Researcher: This site mixes greasy aromatic side chains with charged ones, so a binder has to cover nonpolar surface without stranding a charge. The target is a 4'-phosphopantetheinyl transferase domain-containing protein from Bacillales, and the binder is a helical miniprotein of 93 residues.

Target sequence: MLVGIGVDMIELASLDKMLKRNEIWIIEKVLSKKERDYCMGLQDSELRLVWIAKCFVIKEAAYKAINHLVYEKFNFLNIEFFIDDNGETNIYTSKINLKEEGIILHHSISYTSKNVIAFVTAEKLKEVKTSEN

Starting binder: HETIATLIAKGRELKIQLERLVDELDRKADEEGDERAAELAAAVGEAYLNLDEWFWRASNLKKSETEESFRVIASDYNEIKAVADEAEDFLSQ

The two are predicted to dock like this:
């Protein structure tokens, strides 16, 4: 059952200008340590800009998809975007235990030379009503 | 008397204002080499990201609004608005 949806988009030129004005402040506000470490491992500035943009829009989209399920204070660092051991992108949040709530986040990111867009859905799995012994 | 819905609407207007202000400040900094305009552009950029997080918190307030929680959200809005006001004052001179 679909229980949430979120979309967000950012223009790369706009993000680049923000970073040029106050890079350290923005990086520390938006990126987790893990996301910053991944960013620093990228070869060139265009790849780093796109990574920061992906993190930004995925967090905005994920928040929009789950905000009605979260009761506590919520900020950019409460959502983390990462690549797992299988090379797949994933979303984590510290404000709700998605597994315990039976919620799966699905996401898709598309980008051009100018824009990055993220789409996130929250799906609640049907409760398994089995007699657990 | 102000509701969370009207405050969120004011936040949307503030977002548009901050976008315009940063464009004007960037132009002034680039074209005139104005260091103060560059500083204000950075401050407006920070306010813009703070406003994004503010929307997150304001949207959550709908679930359990209290007088105290509303005052905090309104106060945070006013702090962000003050940055816009400073930038407007600078550009008007």
């Amino acid at each position: 059952m679909l229980v949430g949806i979120g979309v967000d988009m950012i223009e790369l030129a706009s993000l680049d200008k923000m970073l040029k004005r106050n890079e350290i402040w923005i990086i520390e506000k938006v990126l987790s340590k893990k996301e910053r470490d991944y960013c620093m491992g990228l070869q060139d500035s265009e790849l780093r800009l796109v990574w920061i943009a992906k993190c930004f829009v995925i967090k905005e989209a994920a928040y929009k998809a789950i905000n009605h399920l979260v009761y506590e204070k919520f900020n950019f660092l409460n959502i983390e975007f990462f690549i797992d051991d299988n090379g797949e992108t994933n979303i984590y949040t510290s404000k709700i235990n998605l597994k315990e709530e039976g919620i799966i986040l699905h996401h898709s990111i598309s980008y051009t030379s100018k824009n990055v867009i993220a789409f996130v859905t929250a799906e609640k799995l049907k409760e398994v009503k089995t007699s657990e012994n | 008397h102000e509701t969370i819905a009207t405050l969120i609407a004011k936040g949307r207007e503030l977002k548009i204002q901050l976008e315009r202000l940063v464009d004007e400040l960037d132009r002034k900094a680039d074209e005139e080499g104005d260091e103060r305009a560059a500083e204000l552009a950075a401050a407006v950029g920070e306010a813009y990201l703070n406003l994004d997080e503010w929307f997150w918190r304001a949207s959550n307030l709908k679930k359990s609004e209290t007088e105290e929680s509303f005052r905090v959200i309104a106060s945070d809005y006013n702090e962000i608005k003050a940055v816009a006001d400073e930038a407007e004052d600078f550009l008007s001179q």

Modeller: All structures and binding effects discussed here are computed predictions, not experimental findings. Each mutant is made from, and compared with, the best design so far, the incumbent.

Researcher: In the binder's second helix, Asp52 lies close to the target's Glu60, a like charge. Does Asp52Leu strengthen binding?

Modeller: Yes, predicted binding is stronger, and this mutant becomes the incumbent. Leu52 rests against the target's Phe56 and Phe76, while binder Asp30 gains a salt bridge to target Arg21. Leucine probably both removes a repulsion and covers aromatic surface.

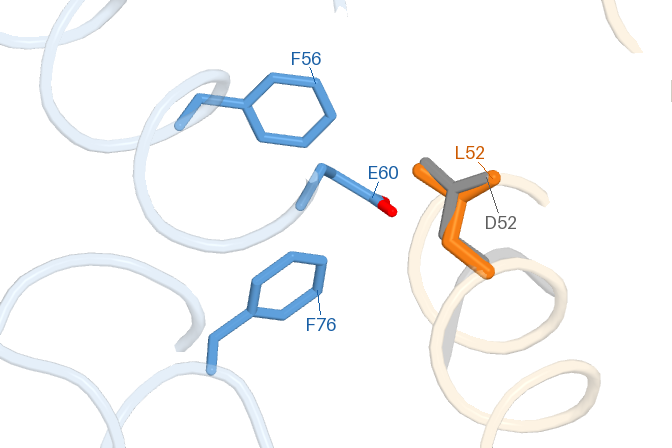
Asp52Leu near target Phe56, Glu60 and Phe76, with the old side chain gray, the new one orange and target residues blue. Dashes in these pictures mark polar contacts in a single prediction; the text counts only contacts that most of the models share.

Researcher: Binder Lys63 hydrogen-bonds to the target backbone at Asn67, His68 and Val70, and touches His68 and Tyr71. Does Lys63Met leave the target more firmly bound?

Modeller: No, about as firmly in the model, so lysine stays. Met63 keeps only the Tyr71 contact, which suggests those hydrogen bonds bring little net benefit.

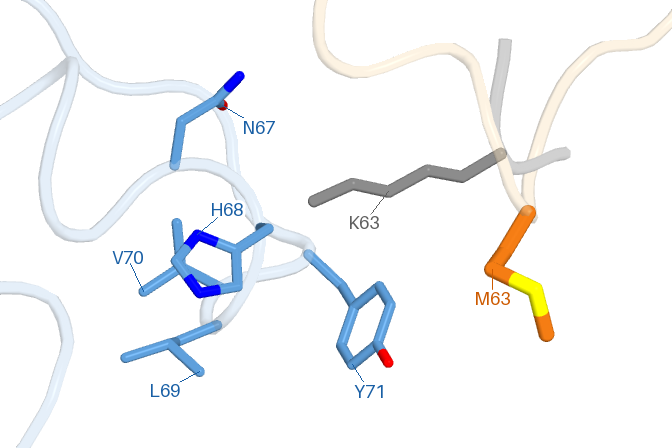
Lys63Met beside target residues Asn67 through Tyr71.

Researcher: Binder Trp56 lies against the target's Lys59, Glu60, Tyr63, Phe74, Asn75 and Phe76, with a hydrogen bond to Glu60 and a backbone one to Tyr63. Would Trp56Ile make the binder better?

Modeller: Probably not; it looks far worse. No reliable bound arrangement emerges, so I can only infer that a short, branched side chain cannot replace the broad indole ring.

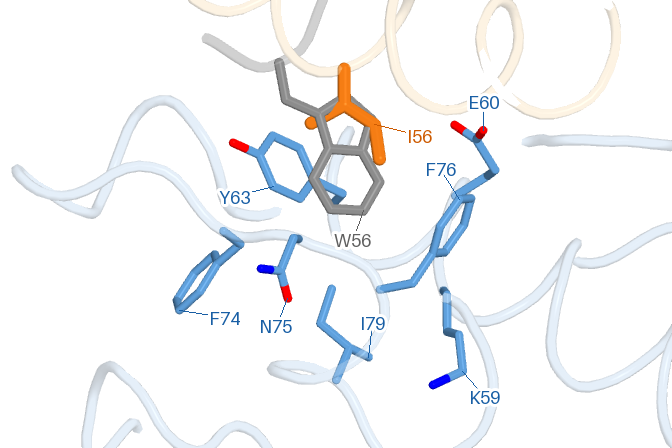
Trp56Ile with target Glu60, Tyr63, Phe74 and Phe76.

Researcher: Leu49, on the same binder helix, touches the target's Trp25, Ile26 and Phe56. Does Leu49Phe strengthen binding?

Modeller: Yes, binding is predicted to strengthen, and Phe49 is carried forward. It keeps those partners and adds the target's Met18, Val30 and Phe76. The larger ring seems to fill a hydrophobic hollow that leucine only partly occupies.

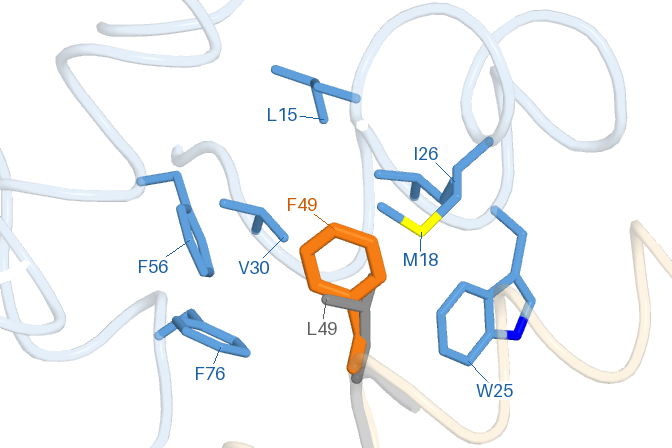
Leu49Phe among target Met18, Trp25, Ile26, Val30, Phe56 and Phe76.

Researcher: Binder Ala38 grazes target Arg21. Binder Glu53 touches the target's Lys29, Asn75 and Phe76, forming a salt bridge with Lys29 and a hydrogen bond to the Phe76 backbone. Is the target held more firmly with Ala38Met and Glu53Arg together?

Modeller: No, far less firmly by prediction. Met38 still only grazes Arg21, and Arg53 retains just the contact with Phe76. A positive charge beside Lys29 is a plausible cause, though the pairing prevents blaming either substitution alone.

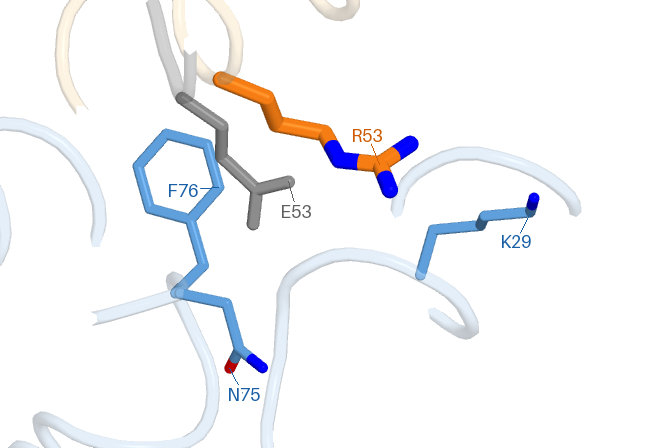
Glu53Arg with target Lys29, Asn75 and Phe76.

Researcher: Asp30, in the binder's first helix, now forms salt bridges with the target's Lys20 and Arg21. Would Asp30Phe improve the binder?

Modeller: Probably not; it looks worse. Phe30 loses both bridges and hardly reaches Arg21. This basic patch apparently suits a carboxylate better than a ring with little to lie against.

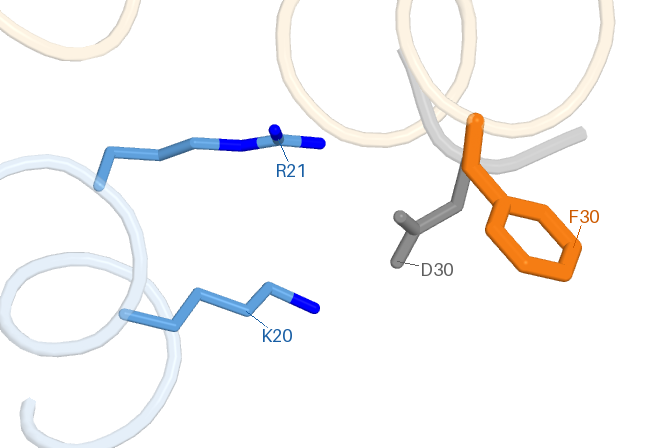
Asp30Phe near target Lys20 and Arg21.

Researcher: Glu53Asp shortens the binder side chain that links target Lys29 and the Phe76 backbone. Does it strengthen binding?

Modeller: No, predicted binding gets much weaker. Asp53 only brushes the target's Lys29, Asn75 and Phe76, making neither the salt bridge nor the hydrogen bond. The charge is unchanged, so reach is the likely problem.

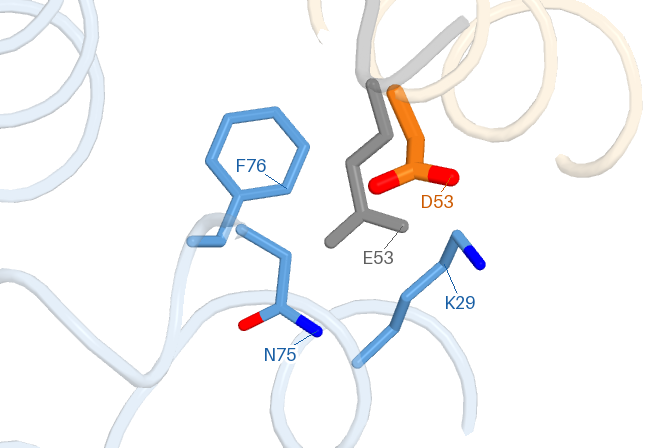
Glu53Asp with target Lys29, Asn75 and Phe76.

Researcher: Binder Asp26 touches target Lys17 and pairs with Lys20 and Arg21, while binder Trp56 sits among the target's aromatic rings, bonded to Glu60. I'm curious whether Asp26Glu with Trp56Phe gives a firmer hold.

Modeller: No, the modelled hold is far weaker, and the binder has no dependable placement. Phenylalanine lacks the indole's hydrogen-bond donor, but this mutant cannot separate that loss from the effect of Glu26.

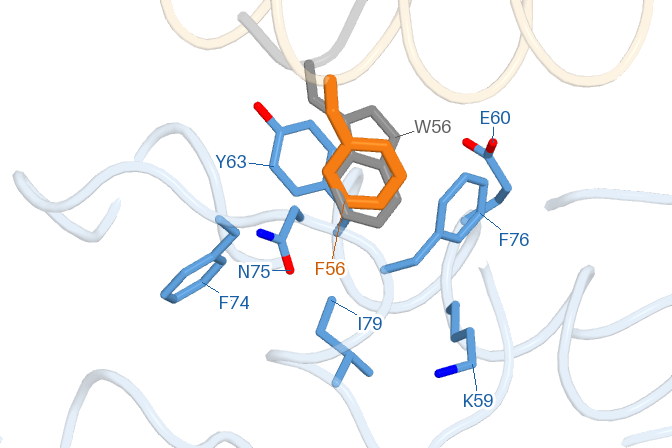
Trp56Phe with target Glu60, Tyr63, Phe74 and Phe76.

Researcher: Would Trp56Met, in that same pocket by target Glu60 and Tyr63, make the binder better?

Modeller: Probably not; it looks worse. Met56 keeps the target's Tyr63, Phe74, Asn75 and Phe76 but loses Lys59, Glu60 and Ile79. A flexible nonpolar chain seems to reproduce only part of tryptophan's fit.

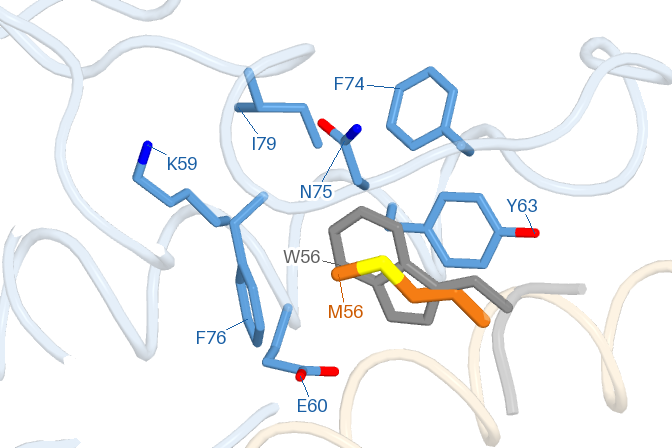
Trp56Met with target Tyr63, Phe74, Asn75 and Phe76.

Researcher: Trp56Arg puts a positive charge where the binder's indole bonds to target Glu60. Does that strengthen binding?

Modeller: No, computed binding is much weaker. Arg56 forms a salt bridge with Glu60 but packs against only the target's Tyr63 and Phe76. The ion pair presumably cannot repay the lost packing and the cost of taking a charge out of water.

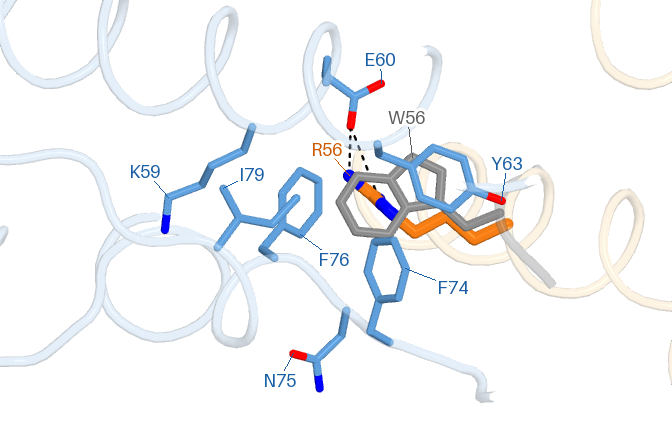
Trp56Arg with target Glu60, Tyr63 and Phe76.

Researcher: Take Asp26Glu alone, lengthening the binder's acid beside target Lys17, Lys20 and Arg21. Is the target bound more firmly?

Modeller: No, far less firmly in the prediction. Glu26 keeps both salt bridges and still touches Lys17, so its own contacts don't explain the drop, although some elsewhere are lost, including binder Glu53's bond to the target backbone. This also means the earlier paired result cannot be pinned on Trp56Phe.

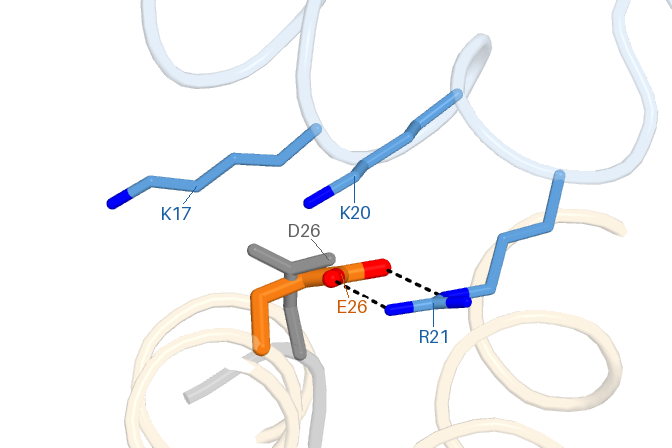
Asp26Glu beside target Lys17, Lys20 and Arg21.

Researcher: Glu53Gln keeps the binder side chain's length but removes the charge that pairs with target Lys29. Would it be an improvement?

Modeller: Probably not; it looks worse. Gln53 touches only target Phe76, without the salt bridge or backbone bond. Alongside the larger loss with aspartate, this suggests the position needs both charge and reach.

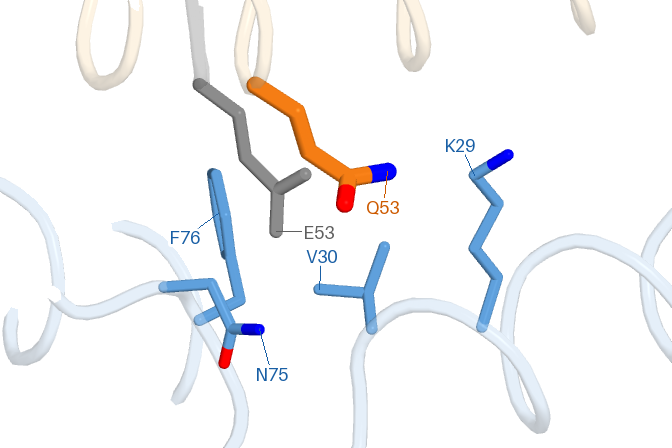
Glu53Gln with target Lys29, Val30, Asn75 and Phe76.

Researcher: Gly45, in the binder's second helix, has no consistent target contact, whereas Glu53 has its links to target Lys29 and Phe76. Does Gly45Tyr with Glu53Met strengthen binding?

Modeller: No, binding is expected to be much weaker, and no trustworthy complex is predicted. Methionine cannot form the salt bridge, and tyrosine may crowd the interface, but their shares are unknown.

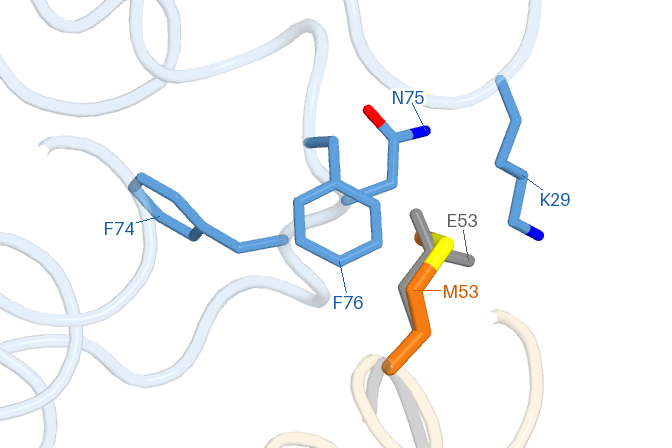
Glu53Met, laid onto the earlier design's pose, with target Lys29, Phe74, Asn75 and Phe76.

Researcher: Val22, in the binder's first helix, touches target Met18. I'd like to know whether Val22Phe holds the target more firmly than the incumbent does.

Modeller: Yes, far more firmly in the model, making it the new incumbent. Phe22 spreads across the target's Lys17, Met18 and Arg21. Lysine and arginine have long hydrocarbon stems, and covering them probably outweighs the salt bridges lost from binder Asp23 to Lys17 and binder Asp26 to Lys20.

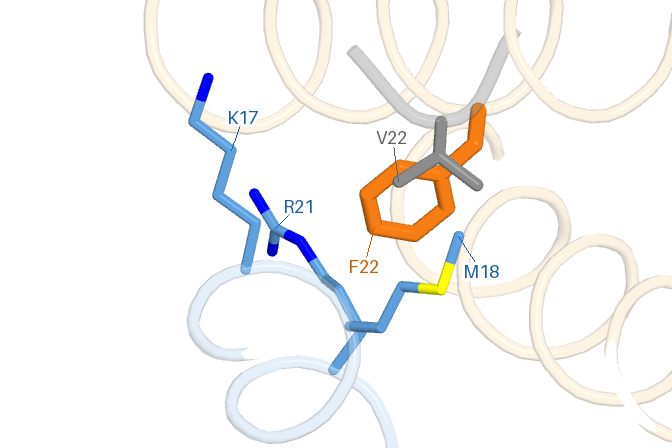
Val22Phe beside target Lys17, Met18 and Arg21.

Researcher: Binder Arg57 lies against target Lys73, a like charge, and Ser64, in the loop after the binder's second helix, has no steady partner. Would Arg57Ser with Ser64Thr make the binder better?

Modeller: Probably, yes, and both are carried forward. Ser57 still touches Lys73 and hydrogen-bonds to the backbone of target Phe74, while Thr64 meets target Tyr71. Binder Asn60 also gains a hydrogen bond to target Tyr63. Relieved repulsion and added contact may both help, but neither substitution is isolated.

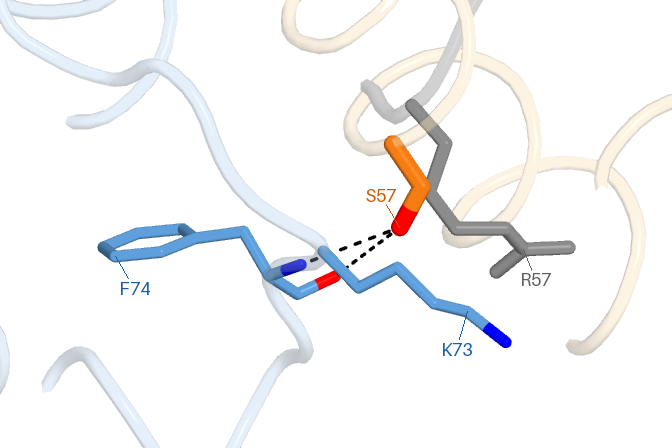
Arg57Ser beside target Lys73 and Phe74.

Researcher: Binder Asn60 now touches the target's Tyr63, Val70 and Tyr71, and hydrogen-bonds to Tyr63 and the Glu72 backbone. Does Asn60Leu strengthen binding?

Modeller: No, predicted binding stays about the same, so asparagine remains. Leu60 lies against the target's Tyr71, Glu72 and Lys73, and binder Ser57 loses its contacts with target Lys73 and Phe74. New packing may roughly offset the lost hydrogen bonds.

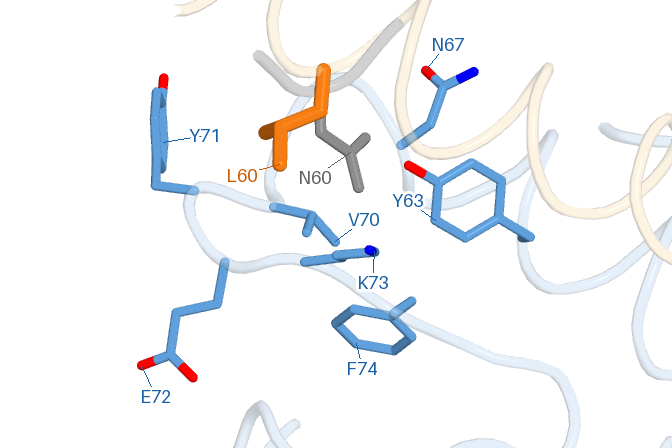
Asn60Leu with target Tyr63, Val70, Tyr71, Glu72 and Lys73.

Researcher: Which design comes out best overall?

Modeller: The one carrying Val22Phe, Leu49Phe, Asp52Leu, Arg57Ser and Ser64Thr. It is predicted to bind far better than the start, with a confidently modelled interface.

Its sequence: HETIATLIAKGRELKIQLERLFDELDRKADEEGDERAAELAAAVGEAYFNLLEWFWSASNLKKTETEESFRVIASDYNEIKAVADEAEDFLSQ

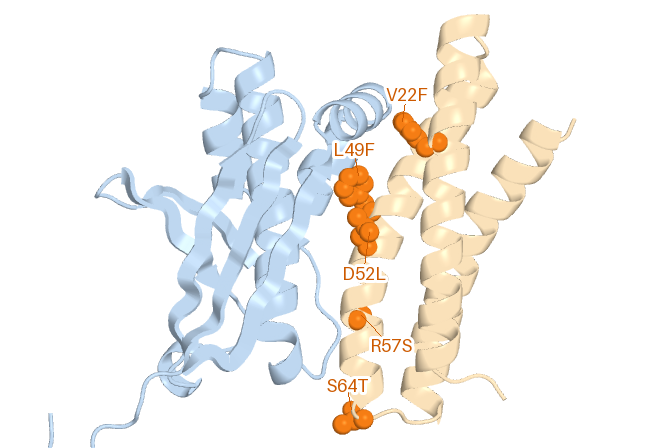
The whole final complex, with the target pale blue, the binder pale orange and side chains that differ from the start as orange spheres.

Researcher: What does this target want from a binder?

Modeller: The predictions favor a nonpolar face on the binder's second helix: Phe49 in the hollow by target Trp25, Leu52 against target Phe56, and Trp56 combining broad packing with a hydrogen bond to target Glu60. Beside them, binder Glu53 supplies a negative charge that reaches target Lys29. On the first helix, they favor Phe22 over target Met18 and the neighboring stems, with aspartates kept at 26 and 30. The small polar pair Ser57 and Thr64 is favored together, while binder positions 60 and 63 tolerate leucine and methionine respectively without gain.

They argue against placing like charges together, replacing Trp56, and treating aspartate and glutamate as interchangeable: at binder positions 26 and 53, a difference of one methylene greatly weakens predicted binding.